The target is the PDZ domain of RseP, the regulator of sigma-E protease from Escherichia coli.

Target sequence: IEPVLENVQPNSAASKAGLQAGDRIVKVDGQPLTQWVTFVMLVRDNPGKSLALEIERQGSPLSLTLIPESKPGNGKAIGFVGIEPKVI

Starting nanobody, numbered sequentially along the chain: EVQLVESGGGVVQPGRSLRLSCAASGFTFSSYTMHWVRQAPGKGLEWIGNIDPGGSTNYNPSLKSLVTISRDDSTNTLYLQMNSLRAEDTAIYYCARVNPRLLKDDDDDDSWGKGTLVTVSS

Every structure and binding outcome here is a computed prediction, untested by experiment.

## Round 1: P100Y+R101K

Q: Would P100Y+R101K bind less well than the starting nanobody, our first reference?

A: Yes, it is predicted to bind less well. In the binder's CDR3 loop, Pro100 rests against target Ile1 and Arg101 against target Glu84, while their backbones hydrogen-bond to target Trp36 and Arg44. The variant has no reliable bound structure. Losing proline's rigidity may contribute, but neither substitution is tested alone.

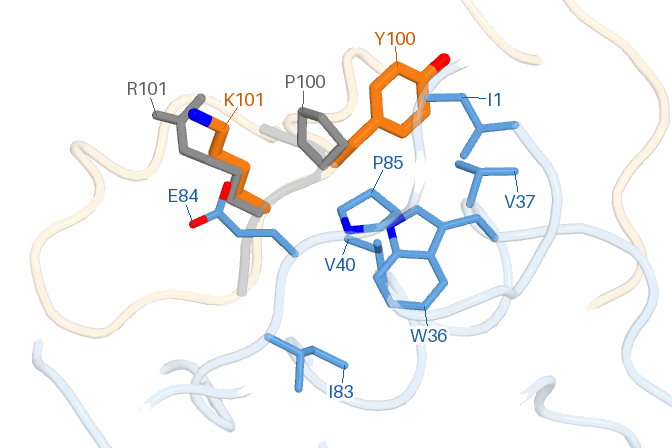
P100Y+R101K near target Ile1, Trp36 and Glu84, with old side chains gray, new ones orange and target residues blue. Only one of the repeated predictions is pictured each time, with dashes for its possible hydrogen bonds; a bond that most other predictions lack is treated as absent in the text.

## Round 2: L103H+D109W

Q: Does L103H+D109W lose affinity for the target?

A: Yes, predicted affinity is lost. In CDR3, Leu103 lies against target Gln9, Gly82, Ile83 and Glu84, and Asp109 forms a salt bridge with target Lys71. Histidine is more polar than leucine and tryptophan cannot pair charges, but the variant's placement is too uncertain to show what matters.

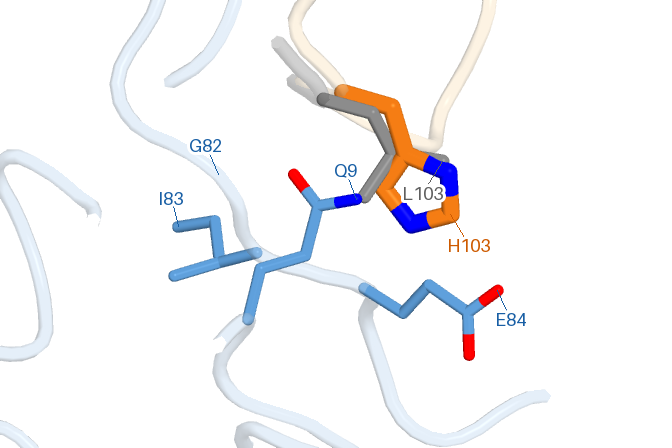
L103H beside target Gln9, Gly82, Ile83 and Glu84.

## Round 3: P100D+K104P

Q: Is P100D+K104P an upgrade?

A: No, a predicted downgrade. Binder Pro100 touches target Ile1, and binder Lys104 leans on target Phe80. Removing one proline and adding another could reshape CDR3, though there is no dependable model to confirm it.

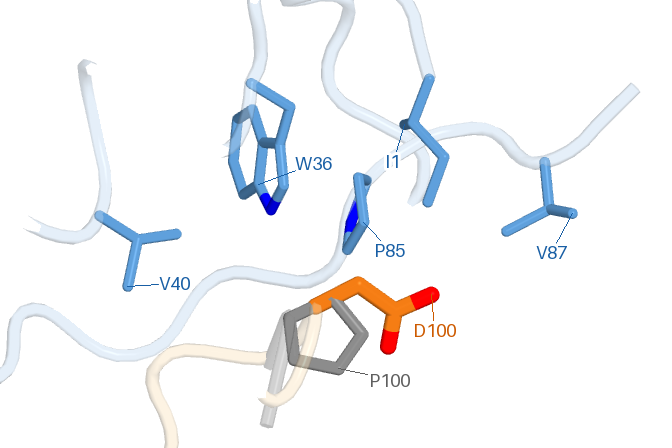
P100D near target Ile1, Trp36 and Pro85.

## Round 4: K104E+D110T

Q: What's the verdict on K104E+D110T?

A: Favourable: modelled binding improves, and this becomes the reference. Binder Glu104 keeps the contact with target Phe80 and adds a backbone hydrogen bond to target Lys71, whose positive charge may suit an acidic neighbour. Binder Thr110 still touches target Arg44, without aspartate's salt bridge.

Elsewhere, binder Asp109 loses its bridge to target Lys71. Binder Leu45 now meets Thr38 and Leu42 on the target helix, and binder Ala96 meets target Met41. The gain could come from either substitution.

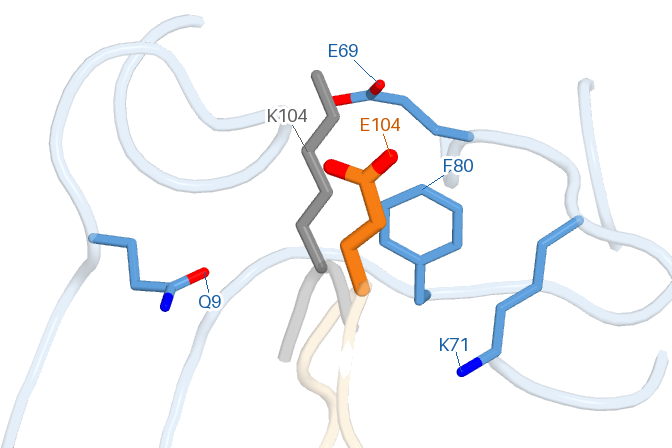
K104E beside target Lys71 and Phe80.

## Round 5: L103S+T110W

Q: Would L103S+T110W bind less well than the reference?

A: Yes, far less well in the prediction, which finds no convincing bound arrangement. Serine is probably too small to replace binder Leu103 against target Gln9 and Gly82 through Glu84. Tryptophan may also crowd the spot where binder Thr110 meets target Arg44.

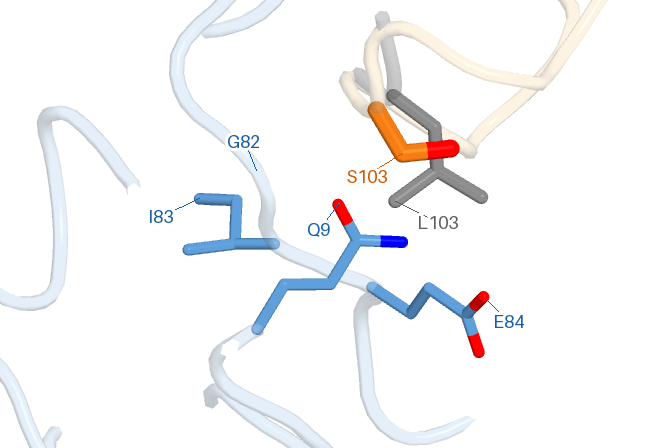
L103S beside target Gln9, Gly82, Ile83 and Glu84.

## Round 6: E104A+T110D

Q: Does E104A+T110D lose affinity?

A: Yes, computed affinity falls sharply. Binder position 110 returns to its original aspartate, while alanine removes the length and charge of binder Glu104 beside target Phe80 and Lys71. That points to the trimmed side chain, although the new contacts cannot be established.

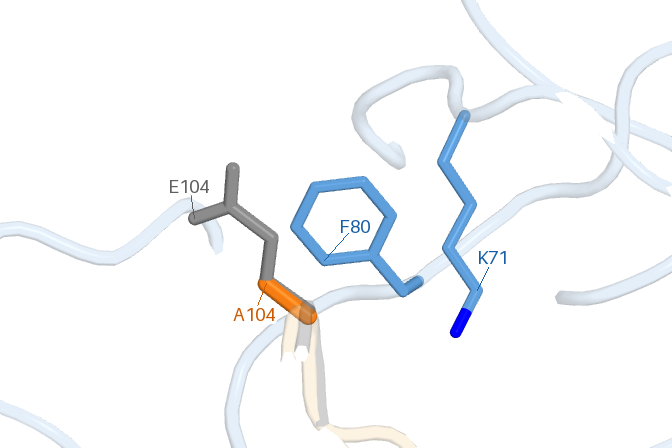
E104A beside target Lys71 and Phe80.

## Round 7: V98L+E104A

Q: Is V98L+E104A an upgrade?

A: No, a large predicted downgrade, with no trustworthy complex to inspect. Binder Val98 sits against Val37 and Val40 of the target helix, where leucine may fit poorly. Alanine again replaces binder Glu104, strengthening the suspicion that it offers target Phe80 too little surface.

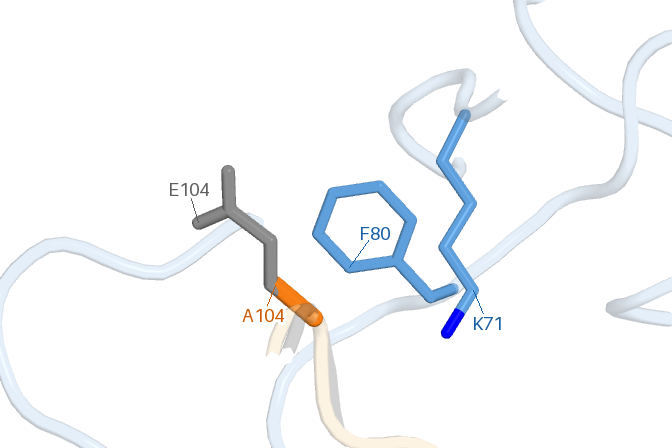
E104A with target Lys71 and Phe80.

## Round 8: V98I+R101K

Q: What's the verdict on V98I+R101K?

A: Neutral. Predicted binding is about the same, so the reference stays. Binder Ile98 keeps valine's contacts and reaches target Met41, which binder Ala96 stops touching. Binder Lys101 preserves arginine's contacts and adds a salt bridge to target Glu84. These conservative substitutions seem tolerated, but extra contacts do not guarantee a gain.

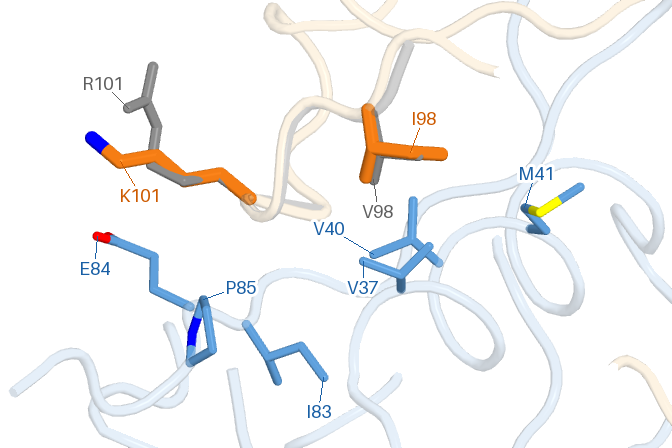
V98I+R101K near target Val37, Val40, Met41 and Glu84.

## Round 9: L103N+D108I

Q: Would L103N+D108I bind less well than the reference?

A: No, it is expected to bind better, and it becomes the reference. Binder Asn103 trades leucine's packing for hydrogen bonds to target Glu84 and the backbone of target Ile83, while its own backbone bonds to target Arg44. An amide plausibly suits these polar groups.

Binder Asp108 touches target Ile78 and pairs with target Arg44, whereas Ile108 makes no lasting contact. Binder Asp107 now meets target Arg44 and forms a salt bridge with target Lys71. That lysine gains packing from binder Glu104 but loses a backbone hydrogen bond from binder Asp106. The loop appears to rearrange, so neither substitution gets sole credit.

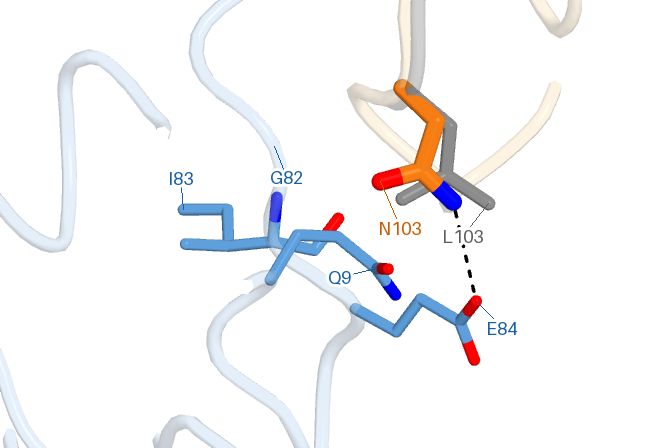
L103N beside target Gln9, Ile83 and Glu84.

## Round 10: V98W+D107N

Q: Does V98W+D107N lose affinity?

A: Yes, much of the predicted affinity is lost, and the binder cannot be placed with confidence. Tryptophan may be too bulky where binder Val98 meets the target helix. Asparagine also removes the charge that pairs binder Asp107 with target Lys71.

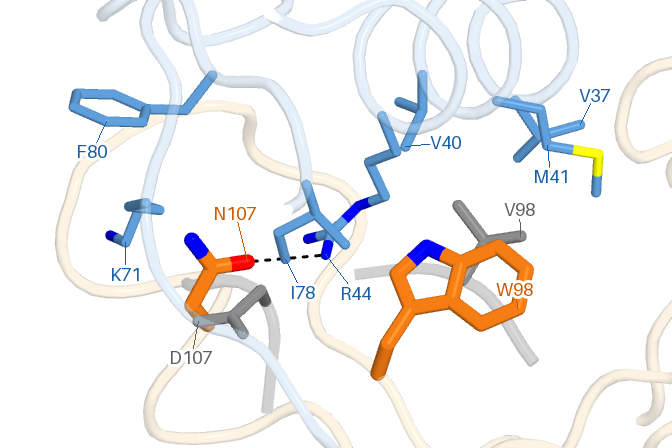
V98W+D107N near target Val37, Val40, Arg44 and Lys71.

## Round 11: R101T+D107G

Q: Is R101T+D107G an upgrade?

A: No, a computed downgrade. Binder Thr101 retains the backbone bond to target Arg44 and the contact with target Glu84. Binder Gly107, however, only grazes target Arg44 and Ile78 and loses aspartate's salt bridge to target Lys71, making it the likelier cause.

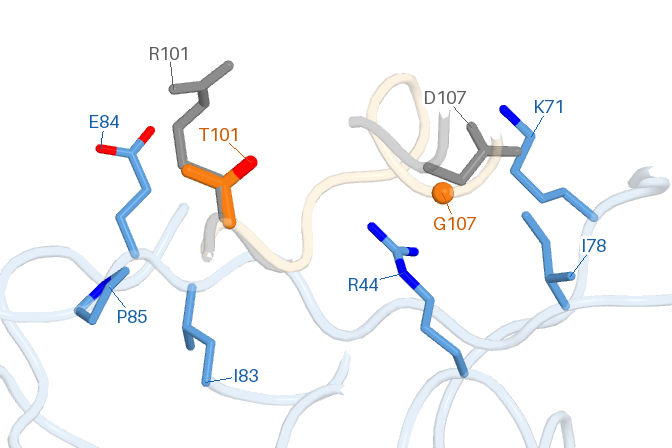
R101T+D107G near target Arg44, Lys71, Ile78 and Glu84.

## Round 12: V98I+N103G

Q: What's the verdict on V98I+N103G?

A: Unfavourable, with much weaker predicted binding. Binder Ile98 still meets target Val37 and Val40, but binder Gly103 loses asparagine's hydrogen bonds and merely brushes the surface. Binder Asp107 also leaves target Arg44. Since isoleucine is tolerated in round 8, glycine is the main suspect.

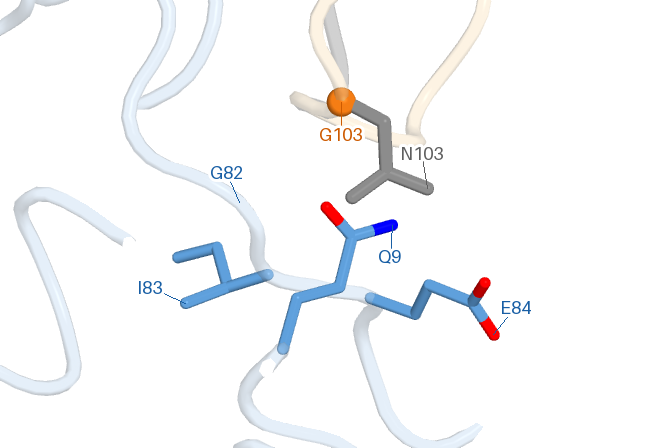
N103G beside target Gln9, Gly82, Ile83 and Glu84.

## Round 13: P100F+R101Y

Q: Would P100F+R101Y bind less well than the reference?

A: Yes, far less well as modelled. Binder Phe100 keeps proline's contacts and adds packing against target Trp36 and Val37. Binder Tyr101 keeps arginine's and adds target Pro85. Although binder Asp107 loses touch with target Arg44, the contacts do not readily explain so large a drop.

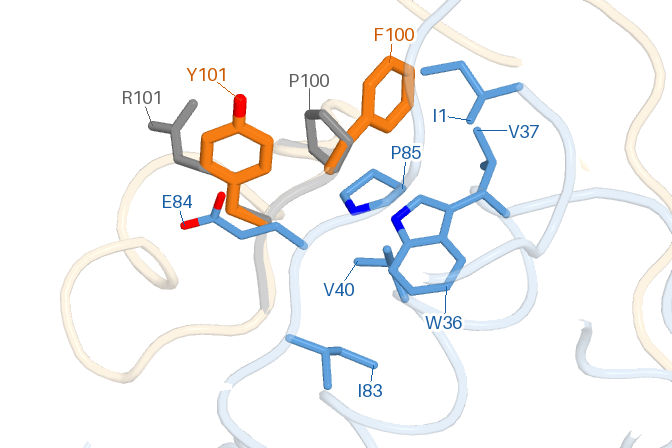
P100F+R101Y near target Trp36, Val37, Glu84 and Pro85.

## Round 14: P100F+N103G

Q: Does P100F+N103G lose affinity?

A: Yes, expected affinity drops steeply, and no credible bound structure emerges. The binder gives up both the proline ring beside target Ile1 and Pro85 and the amide that bonds to target Ile83 and Glu84. Both changes could make CDR3 floppier.

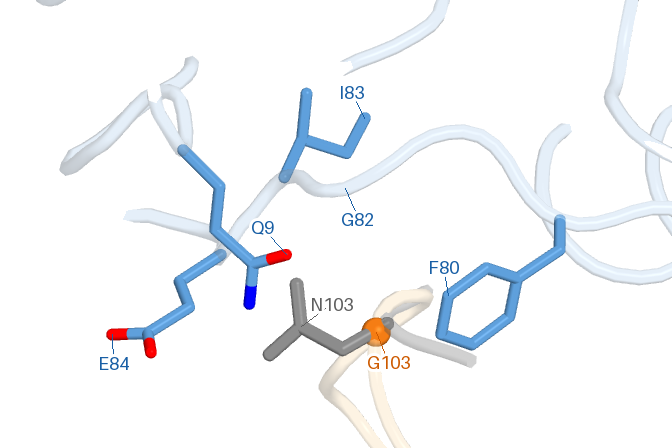
N103G near target Phe80, Ile83 and Glu84.

## Round 15: P100D+N103G

Q: Is P100D+N103G an upgrade?

A: No, a severe predicted downgrade, with the new contacts unresolved. Glycine again removes the amide of binder Asn103. Aspartate puts a charge where binder Pro100 meets the target's nonpolar Ile1 and Pro85, probably a poor match.

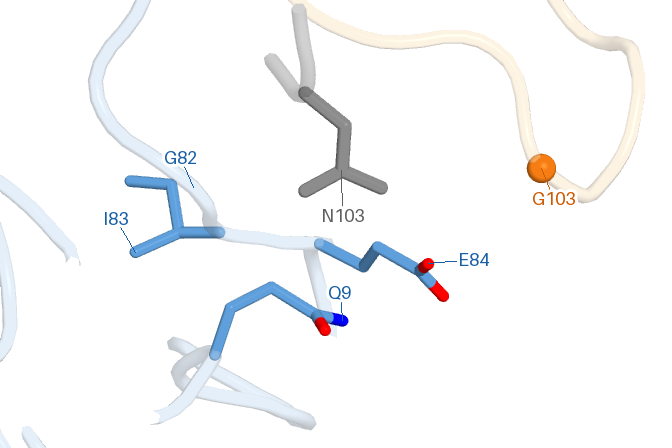
N103G near target Ile83 and Glu84, with the variant overlaid on the earlier design's pose.

## Round 16: P100F+D107W

Q: What's the verdict on P100F+D107W?

A: Unfavourable: computed binding is far weaker. Binder Phe100 again adds packing against target Trp36 and Val37. Binder Trp107 keeps aspartate's neighbours and reaches target Gly73, but forfeits the salt bridge to target Lys71. Binder Glu104 loses its backbone bond to that lysine too. Added bulk apparently fails to compensate.

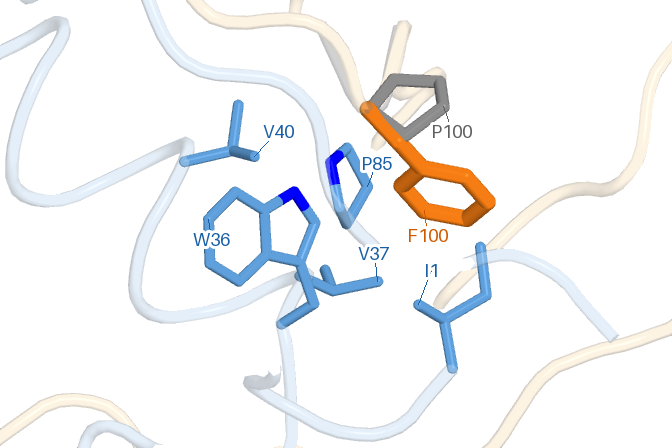
P100F near target Ile1, Trp36, Val37 and Pro85.

## Round 17: N58D+N103Y

Q: Would N58D+N103Y bind less well than the reference?

A: No, it is predicted to bind better, and it becomes the reference. Binder Tyr103 gives up asparagine's side-chain bonds but keeps the backbone bond to target Arg44. It lies across target Gln9, Gly82, Ile83 and Glu84 and hydrogen-bonds to target Asn7, combining leucine-like packing with a polar tip.

Binder position 58, in CDR2, makes no persistent target contact before or after. Tyrosine is therefore the likelier contributor, though it is not tested alone.

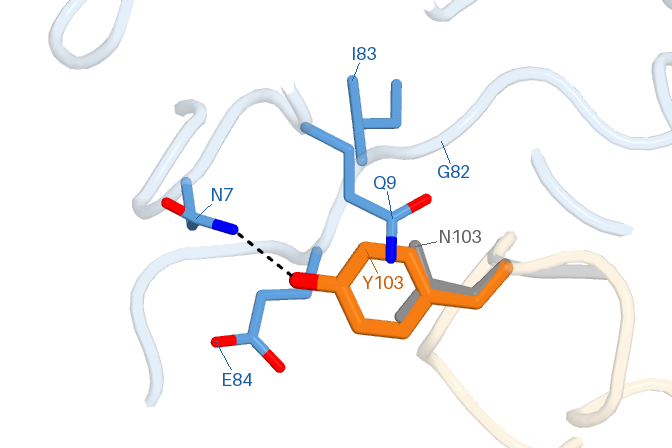
N103Y beside target Asn7, Gln9, Ile83 and Glu84.

## Round 18: Y103G+E104D

Q: Does Y103G+E104D lose affinity?

A: Yes, the predicted loss is large. Binder Gly103 only skims the surface that tyrosine covers, and the bond to target Asn7 disappears. The shorter binder Asp104 still touches target Phe80 and keeps its backbone bond to target Lys71, but no longer nestles against that lysine. A new contact between binder Leu45 and target Leu42 does not make up the difference.

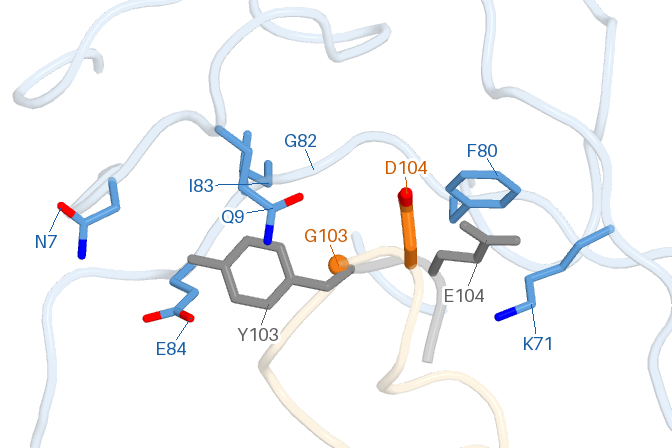
Y103G+E104D near target Asn7, Gln9, Lys71 and Phe80.

## Round 19: Y103N+D106Y

Q: Is Y103N+D106Y an upgrade?

A: No, a major modelled downgrade. Binder Asn103 replaces tyrosine's broad contacts with just a hydrogen bond to target Glu84. Binder Asp106 lightly touches target Arg44, whereas Tyr106 finds no stable partner, and binder Asp107 slips off that arginine. Asparagine does less here than in round 9, hinting that D106Y also disturbs the loop.

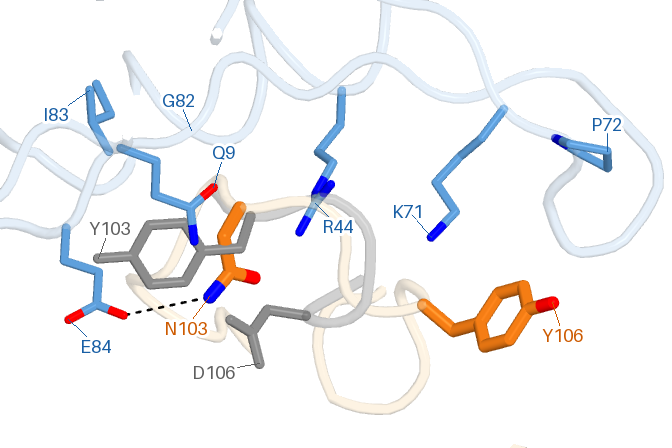
Y103N+D106Y near target Gln9, Arg44, Lys71 and Glu84.

## The best design

The round 17 design is the best overall, with a confidently modelled interface and far better predicted binding than the start. It carries N58D+L103Y+K104E+D108I+D110T.

Final sequence: EVQLVESGGGVVQPGRSLRLSCAASGFTFSSYTMHWVRQAPGKGLEWIGNIDPGGSTDYNPSLKSLVTISRDDSTNTLYLQMNSLRAEDTAIYYCARVNPRLYEDDDIDTSWGKGTLVTVSS

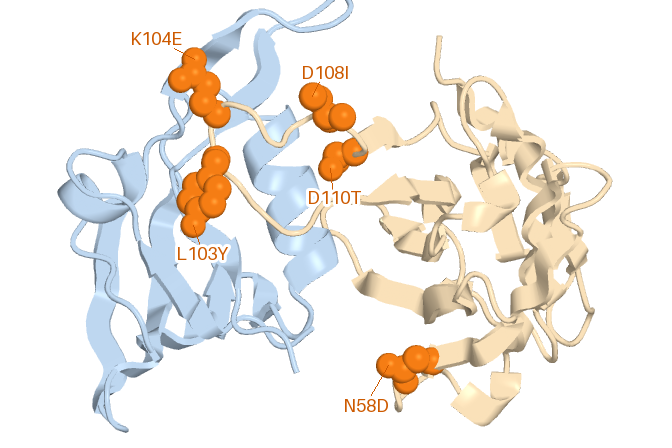
The final complex, with the target pale blue, the binder pale orange and side chains that differ from the start as orange spheres.

## What this target wants

The predictions favour a hydrophobic core with polar contacts around it. Binder Leu102, never varied here, sits among target Trp36, Phe39, Val40 and Val43 and pairs its backbone with target Val81 through Ile83. The binder's His35, Val37, Leu45, Trp47 and Trp112 cover the target helix.

Within CDR3, the predictions favour valine or isoleucine at 98, proline at 100, and arginine or lysine at 101. Position 103 does best with tyrosine, which both packs and hydrogen-bonds. Glutamate at 104 and aspartate at 107 suit the positive patch formed by target Lys71 and Arg44.

The changes to avoid are replacing binder Pro100, shrinking 103 to glycine or serine, shortening 104, removing the charge at 107, and putting leucine or tryptophan at 98. Each is seen only in paired substitutions, so these remain inferences. Touching more of the target does not by itself improve predicted binding.